# Minibinder variants against a YgjP-like metallopeptidase domain

The binder covered an exposed β-strand, a neighboring arginine-rich helix and a largely nonpolar patch on its target, a YgjP-like metallopeptidase domain-containing protein from Actinomycetes. The 88-residue minibinder paired its first strand with the target strand, laid its first helix against the target helix, and reached the patch with its second and third helices. All structures and binding effects described here came from computation rather than experiment.

Target sequence: MSTEDVEVRRSARRRRTVSARREGGRVVVLIPASMSRTEERLWVDRMLRRLAAGEKRRRPSDEDLRARAAALSDRYLGGHARPQSIRWVSNQRSRWGSCTPSDGSIRLSDRLRGMPNYVVDYVILHELAHLLVGGHGRDFWTLLRSYPKLERARGFLDGVALAQGLDIDDESDDDGADAAADGDSPAP

Starting binder: SDDLNRSIDLILPHRRDRRGGYVLRLRLDFLRPGRPVRRSTATSEPVPTRADAERLIDRALDNLARLSAAELELWGAAGALAELFEPQ

In silico complex, binder last:
Amino acid sequence: MSTEDVEVRRSARRRRTVSARREGGRVVVLIPASMSRTEERLWVDRMLRRLAAGEKRRRPSDEDLRARAAALSDRYLGGHARPQSIRWVSNQRSRWGSCTPSDGSIRLSDRLRGMPNYVVDYVILHELAHLLVGGHGRDFWTLLRSYPKLERARGFLDGVALAQGLDIDDESDDDGADAAADGDSPAP
Amino acid sequence: SDDLNRSIDLILPHRRDRRGGYVLRLRLDFLRPGRPVRRSTATSEPVPTRADAERLIDRALDNLARLSAAELELWGAAGALAELFEPQ
């Protein structure tokens, strides 16, 4: 099978932009007309090696989740959160994750699988913290404070929910209103 | 179908940015039938050398290759395309 289905187009209007797209199963690379042939070959090789190979991505397994949860518990929760199970689920459209503390089970929405690692880590930590503290009051958020990307991860998920019109359980912290971090956000 | 849903533009660094480094800019156009093109952009953190910028380009392309068009659109909607320049 030919892996060199690549078309290079030169444009005088381009000064510093390289573009790539797939058209009908081949890669079209658009480059500045002023680019040297040496630079062109480097760019074609760069694009072909990476974009043509992209179909081989590995999706994290339930076993990967278990290993990651154990590492996150050790690093951020003192190793005290030990779920009986953690797994990916489909059909969880109103929540990114859930925890059943009585049987120690944790479920993560498979919608998270394409998100940045720090976001998935946040959701895992959030559900692990439910094994230690009920509700979302001050004690709960104190457990998560050590995670340095906490607010960045929450912001990513809020941005997704807003952009897609999702009604994700944000769980306004009525019980912990004195510790709530809602004062900085223009959010409703 | 995914091939028709996006295009990738990389703006090559050609001079040092006033922040003291080389900066990459990435633009993705998402094509949805019957809807306006949605454009999302990202700018890298500055890096000190052109060789570092080349490594950022390769990292972003590797990350782009791992993600479907729908996943990339989600990152764009969340304002997080700059994560394409970060290590896994």

Each mutant was made from the running best, initially the starting binder, and compared with it. Target residues are labeled as such, and all others belong to the binder.

## Mutant 1: position 14

Glutamate in place of His14 left predicted binding essentially unchanged. Both side chains rested against target Arg16 from a binder loop, and the new negative charge formed no salt bridge with it. The mutation was not kept.

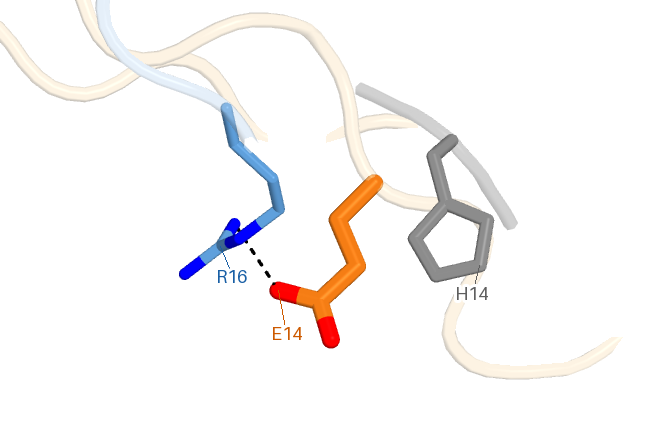
Glutamate (new, orange) in place of His14 (old, gray), with target Arg16 in blue. Only one of the repeated predictions is pictured each time, with dashes for its possible hydrogen bonds; the text follows the consensus of the predictions, so the two can differ.

## Mutant 2: positions 10 and 68

Serine in place of Leu10, together with glycine in place of Ser68, was predicted to be strongly deleterious and was dropped. Leu10 had paired its backbone with target Val18 and leaned on target Trp43, whereas Ser68 only grazed target Arg57. The mutant could not be placed reliably on the target, so its contacts were unknown. Lost nonpolar bulk, a looser loop at position 68, or both could have been responsible.

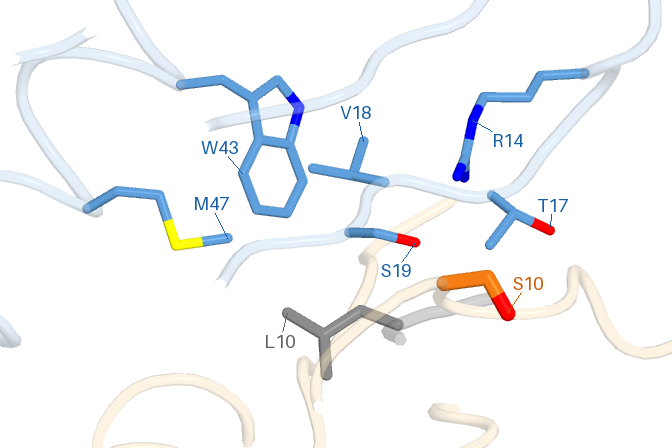
Serine in place of Leu10, overlaid on the earlier pose, with target Val18, Trp43 and Met47.

## Mutant 3: position 6

With isoleucine in place of Arg6, predicted binding was greatly improved, and this mutant became the running best. Neither residue made much contact: arginine brushed target Arg21, and isoleucine skimmed target Ala20 through Arg22. Next door, Asn5 gained a hydrogen bond to the backbone of target Arg22. Removing a positive charge near these arginines plausibly eased repulsion, and β-branched isoleucine may also have steadied the binder's first strand.

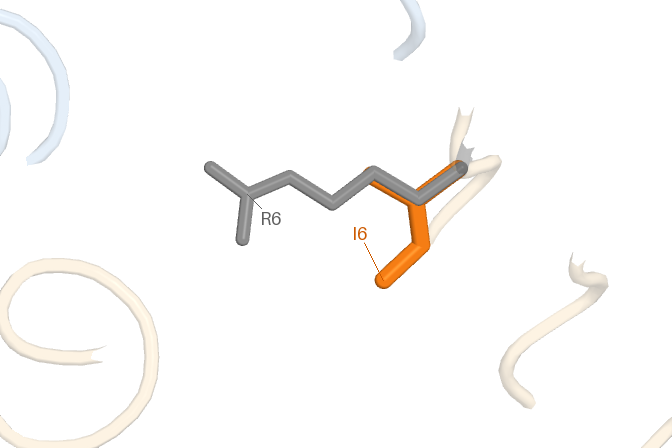
Isoleucine in place of Arg6, with no target residue near enough to draw.

## Mutant 4: positions 12 and 13

Glutamate in place of Leu12 and tyrosine in place of Pro13 were together predicted to be neutral. Both original loop residues had hydrogen-bonded through their backbones to target Arg16, and Leu12 had also touched target Trp43. Neither replacement held a lasting contact. The pose shifted, however, and Ile6 took over from Ile8 in pairing with target Ala20, which may have compensated. The pair was not retained.

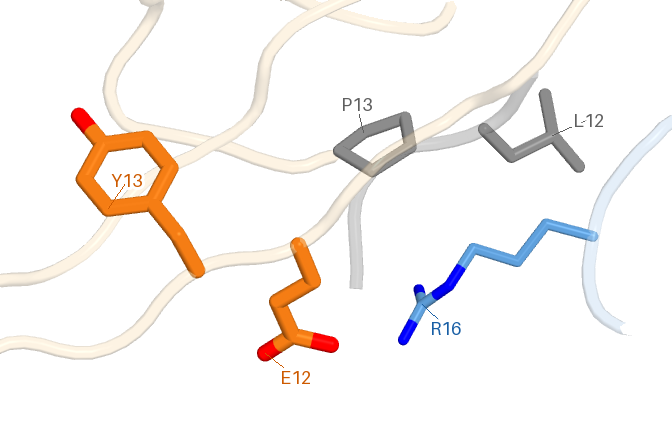
Glutamate and tyrosine in place of Leu12 and Pro13 near target Arg16, with the old binder overlaid on the new pose.

## Mutant 5: position 12

Proline in place of Leu12 was predicted to be harmless, and the running best stayed as it was. Proline, which has no backbone NH, remained against target Arg16 but lost the backbone pairing with it and the contact with target Trp43. The strands changed register, pairing Ile6 with target Ala20 and Ile8 with target Val18, in what appeared to be an even trade.

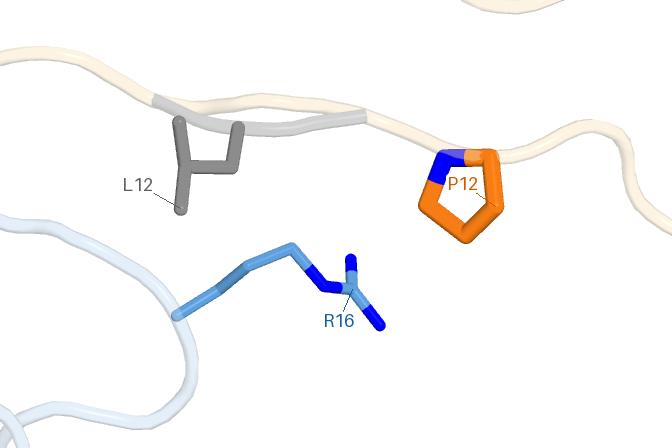
Proline in place of Leu12 near target Arg16, with the old binder overlaid on the new pose.

## Mutant 6: position 66

Glutamine in place of Arg66 made no appreciable difference to predicted binding and was not kept. At this site in the first helix, a backbone hydrogen bond to target Arg57 gave way to packing against the same residue. The positive charge seemed to matter little here.

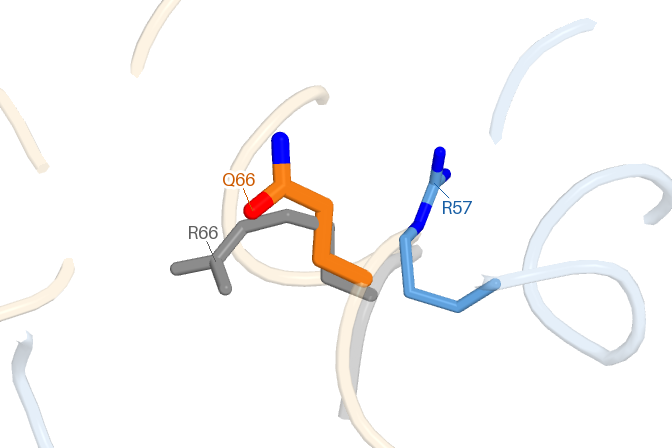
Glutamine in place of Arg66, beside target Arg57.

## Mutant 7: position 13

Glycine in place of Pro13 was predicted to destabilize the complex severely. Proline's backbone hydrogen bond to target Arg16 disappeared, Leu12 stopped pairing with that residue, and Leu10 came away from target Trp43. Proline restricts the backbone while glycine frees it, so a floppier loop probably loosened the adjoining strand. Pro13 was retained.

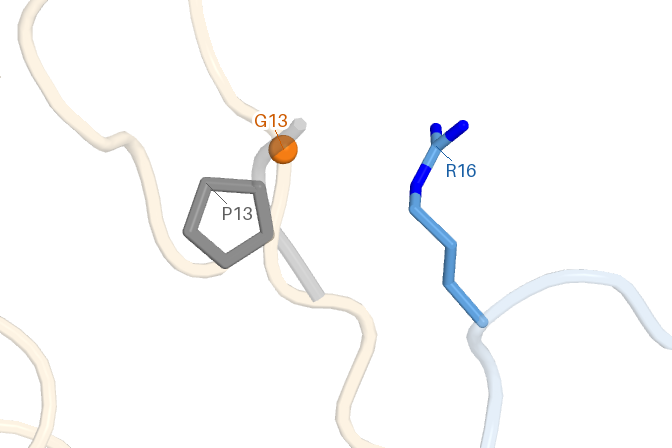
Glycine in place of Pro13, beside target Arg16.

## Mutant 8: position 15

Alanine in place of Arg15 made the design less likely to bind, by the model, and was discarded. Neither loop residue had a persistent target contact, so direct interactions did not explain the result. Leu12 lost touch with target Trp43 and Ser7 with target Arg21, suggesting an indirect effect on the strand and loop.

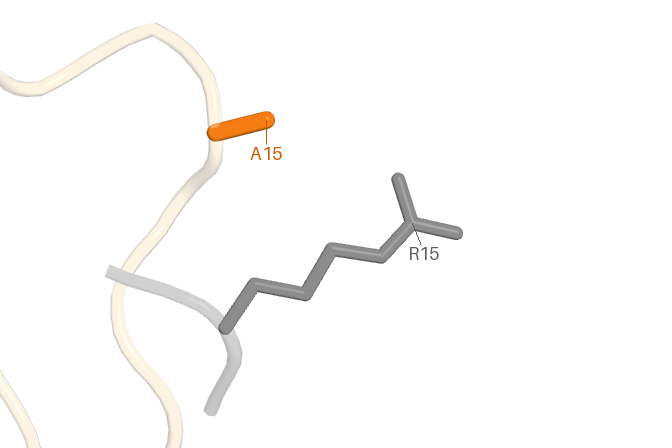
Alanine in place of Arg15, with the old binder overlaid on the new pose and no target residue close enough to draw.

## Mutant 9: position 77

Predicted binding was about the same with arginine in place of Ala77. Alanine, in the second helix, had scarcely reached target Ala163, while the longer arginine formed a salt bridge with target Asp167. Such pairs often yield little at an interface rim, where water competes for both charges, and that may have applied here. The mutation was set aside.

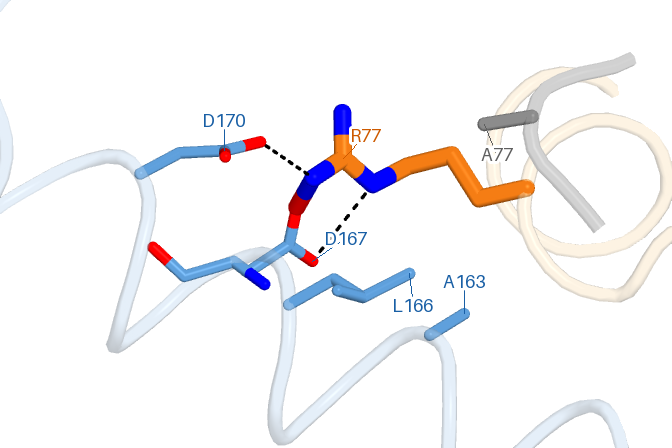
Arginine in place of Ala77, with target Ala163, Leu166, Asp167 and Asp170.

## Mutant 10: positions 13 and 74

Arginine in place of both Pro13 and Leu74 was predicted to be very harmful. Arg13 put a positive charge beside target Arg16, where proline had made a backbone hydrogen bond. Leu74 had nestled against target Met115, Val160 and Gln164, but Arg74 only brushed target Arg111 and Gln164. Repulsion and lost packing were both plausible causes that this mutant could not separate. Neither mutation was kept.

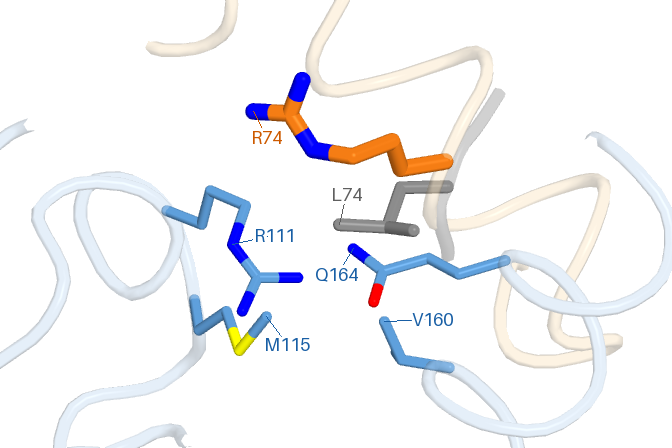
Arginine in place of Leu74, with target Arg111, Met115, Val160 and Gln164.

## Mutant 11: position 10

Phenylalanine in place of Leu10 was predicted to be neutral and was not adopted. It preserved the backbone pairing with target Val18 and the contact with target Trp43, and its larger ring also reached target Met47. Meanwhile, Asp58 lost its salt bridge with target Arg50, perhaps canceling any gain.

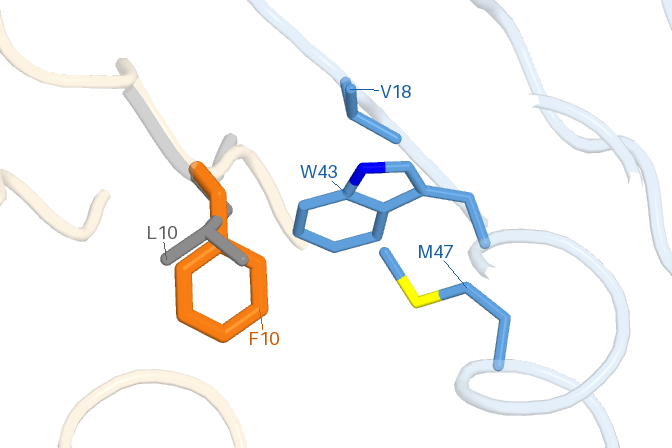
Phenylalanine in place of Leu10, with target Val18, Trp43 and Met47.

## Mutant 12: position 62

With glutamate in place of Asp62, the design was about as likely to bind, by the model. Aspartate had formed a salt bridge from the first helix to target Arg50, which the longer glutamate hardly contacted. That bridge seemed dispensable, possibly because Asp58 also paired with the same arginine. The running best kept Asp62.

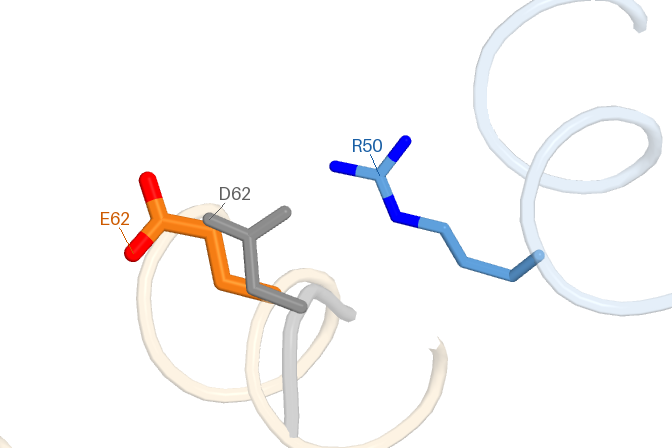
Glutamate in place of Asp62, beside target Arg50.

## Mutant 13: positions 74 and 78

Lysine in place of Leu74, combined with serine in place of Ala78, was predicted to be harmless. Lysine gave up packing against target Met115 and Gln164, but stayed on target Val160 and hydrogen-bonded to the backbone of target Arg111. Serine kept alanine's contact with target Phe156 and bonded to the backbones of target Phe156 and Val160. These polar interactions may have offset the lost packing. The pair was not carried forward.

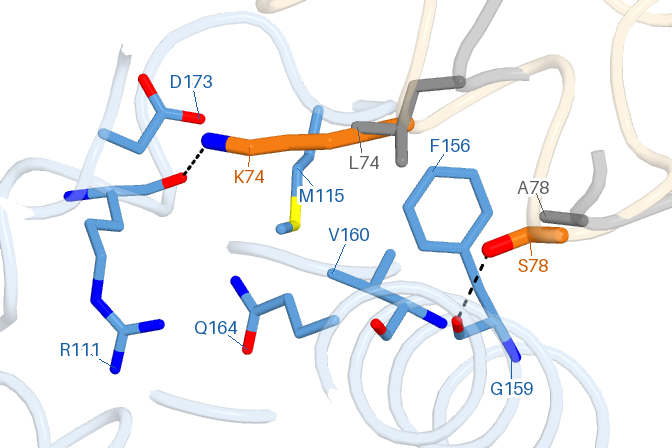
Lysine and serine in place of Leu74 and Ala78, with target Arg111, Met115, Phe156 and Val160.

## Mutant 14: position 10

Glutamine in place of Leu10 left predicted binding effectively unchanged and was not kept. It lost leucine's contacts with target Val18 and Trp43 and merely grazed target Arg16. The pose shifted to pair Ile6 with target Ala20, suggesting that a nonpolar residue at position 10 was optional when the strand could settle in another register.

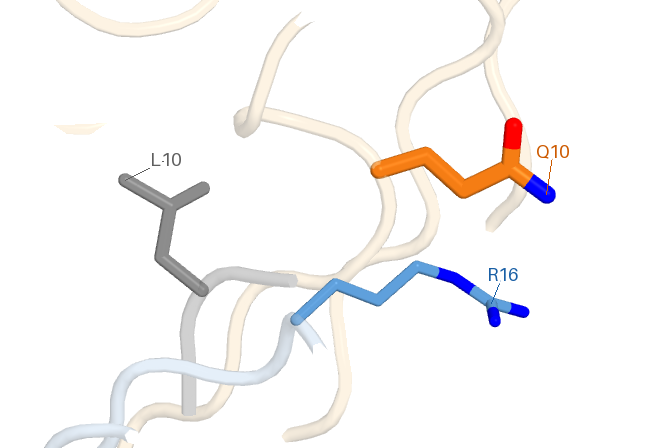
Glutamine in place of Leu10 near target Arg16, with the old binder overlaid on the new pose.

## Mutant 15: positions 9 and 13

Glutamine in place of Asp9, along with glycine in place of Pro13, sharply reduced predicted binding, and both were dropped. Asp9 had touched target Thr17 and hydrogen-bonded to target Ser19, whereas glutamine only rested against the latter. Positions 12 and 13 again lost their backbone bonds to target Arg16. Glycine alone had been similarly damaging in mutant 7, so the effect of glutamine remained unclear.

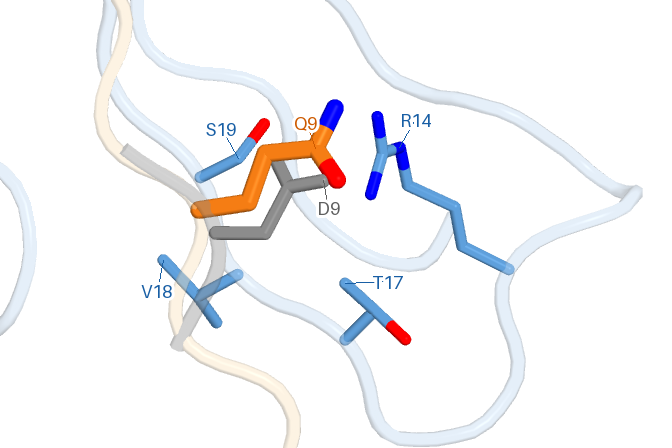
Glutamine in place of Asp9, with target Arg14, Thr17, Val18 and Ser19.

## Mutant 16: positions 11 and 67

Threonine in place of Ile11 and tyrosine in place of Leu67 were jointly predicted to be beneficial, and both entered the running best. Ile11 had only skirted target Arg16 and Thr17, while threonine, also β-branched but bearing a hydroxyl, hydrogen-bonded to target Thr17. Tyr67 lay against target Gly114 as leucine had. Farther away, Glu83 gained a salt bridge with target Lys149. The new polar contacts may have helped, but neither mutation was tested alone.

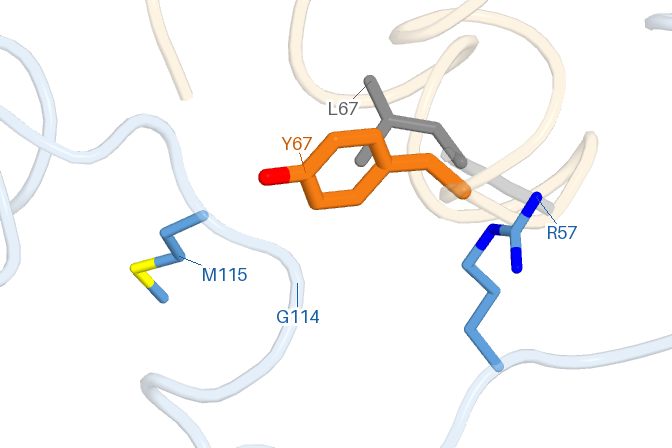
Tyrosine in place of Leu67, with target Arg57, Gly114 and Met115.

## Mutant 17: position 12

Proline in place of Leu12, now alongside Thr11 and Tyr67, was predicted to stabilize the complex and was carried forward. Leucine's backbone pairing with target Arg16 and contact with target Trp43 gave way to a glancing contact with that arginine. Ile6 replaced Ile8 opposite target Ala20, and Ser7 hydrogen-bonded to target Ser19. A similar rearrangement had been neutral in mutant 5, so the benefit apparently depended on Thr11, Tyr67 or both, though the contacts did not show why.

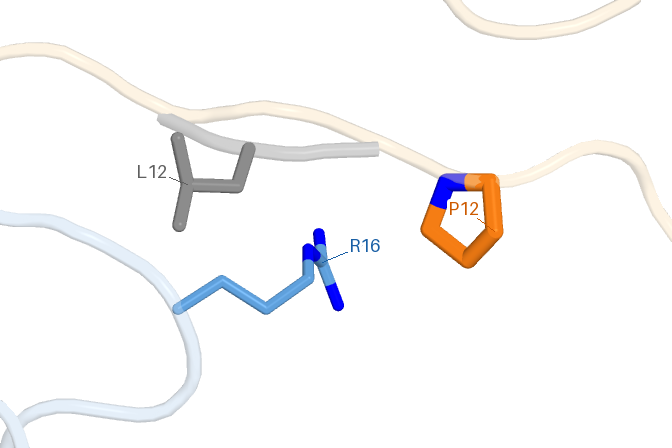
Proline in place of Leu12 beside target Arg16, with the previous binder superimposed on the new pose.

## The overall best design

Mutant 17 was the overall best, with predicted binding greatly improved over the start and a confidently modeled interface. It carried isoleucine in place of Arg6, threonine in place of Ile11, proline in place of Leu12 and tyrosine in place of Leu67.

Final binder: SDDLNISIDLTPPHRRDRRGGYVLRLRLDFLRPGRPVRRSTATSEPVPTRADAERLIDRALDNLARYSAAELELWGAAGALAELFEPQ

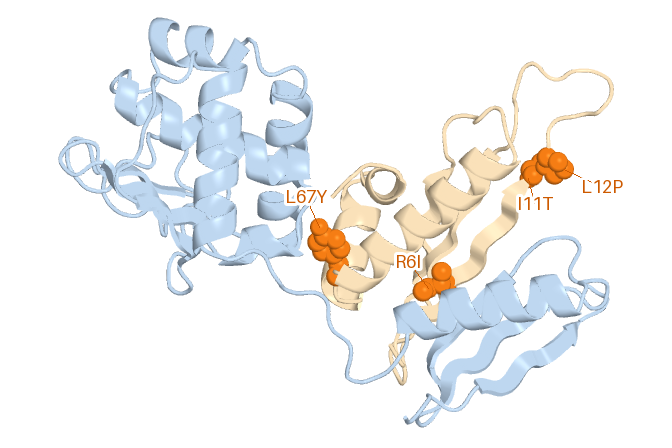
The whole final complex, with the target in pale blue, the binder in pale orange and side chains that differ from the start as orange spheres.

## What this target wants from a binder

Along the target strand, the predictions favored backbone pairing by uncharged, strand-forming residues. In the final design, Ile6 paired with target Ala20, and Ile8 paired with target Val18 while covering target Trp43. Small polar side chains complemented them, with Ser7 bonding to target Ser19 and Asp9 to target Arg16 and Thr17. Proline was favored at position 13, and also at 12 once Thr11 and Tyr67 were present.

Against the target helix, the modeled interface combined acidic and nonpolar side chains. Glu54, Asp58 and Asp62 met target Arg46 and Arg50, while Ile57 and Leu61 covered target Trp43 and Met47. At the patch, bulky Leu74 and Trp75 lay against target Val160, Met115 and Pro116, and small Ala78 and Ala80 fitted against target Phe156. Glu71 and Glu83 added salt bridges to target Arg59 and Arg152. Most of these helical positions were never varied, so their preferences were inferred from contacts alone.

The predictions argued against arginine at position 6, glycine at 13 and alanine at 15, and against combining serine at 10 with glycine at 68, or arginines at 13 and 74. An extra salt bridge or a larger ring was not enough by itself. Overall, they favored a well-paired strand and a restrained adjoining loop, with no positive charge crowding the arginines along the target strand.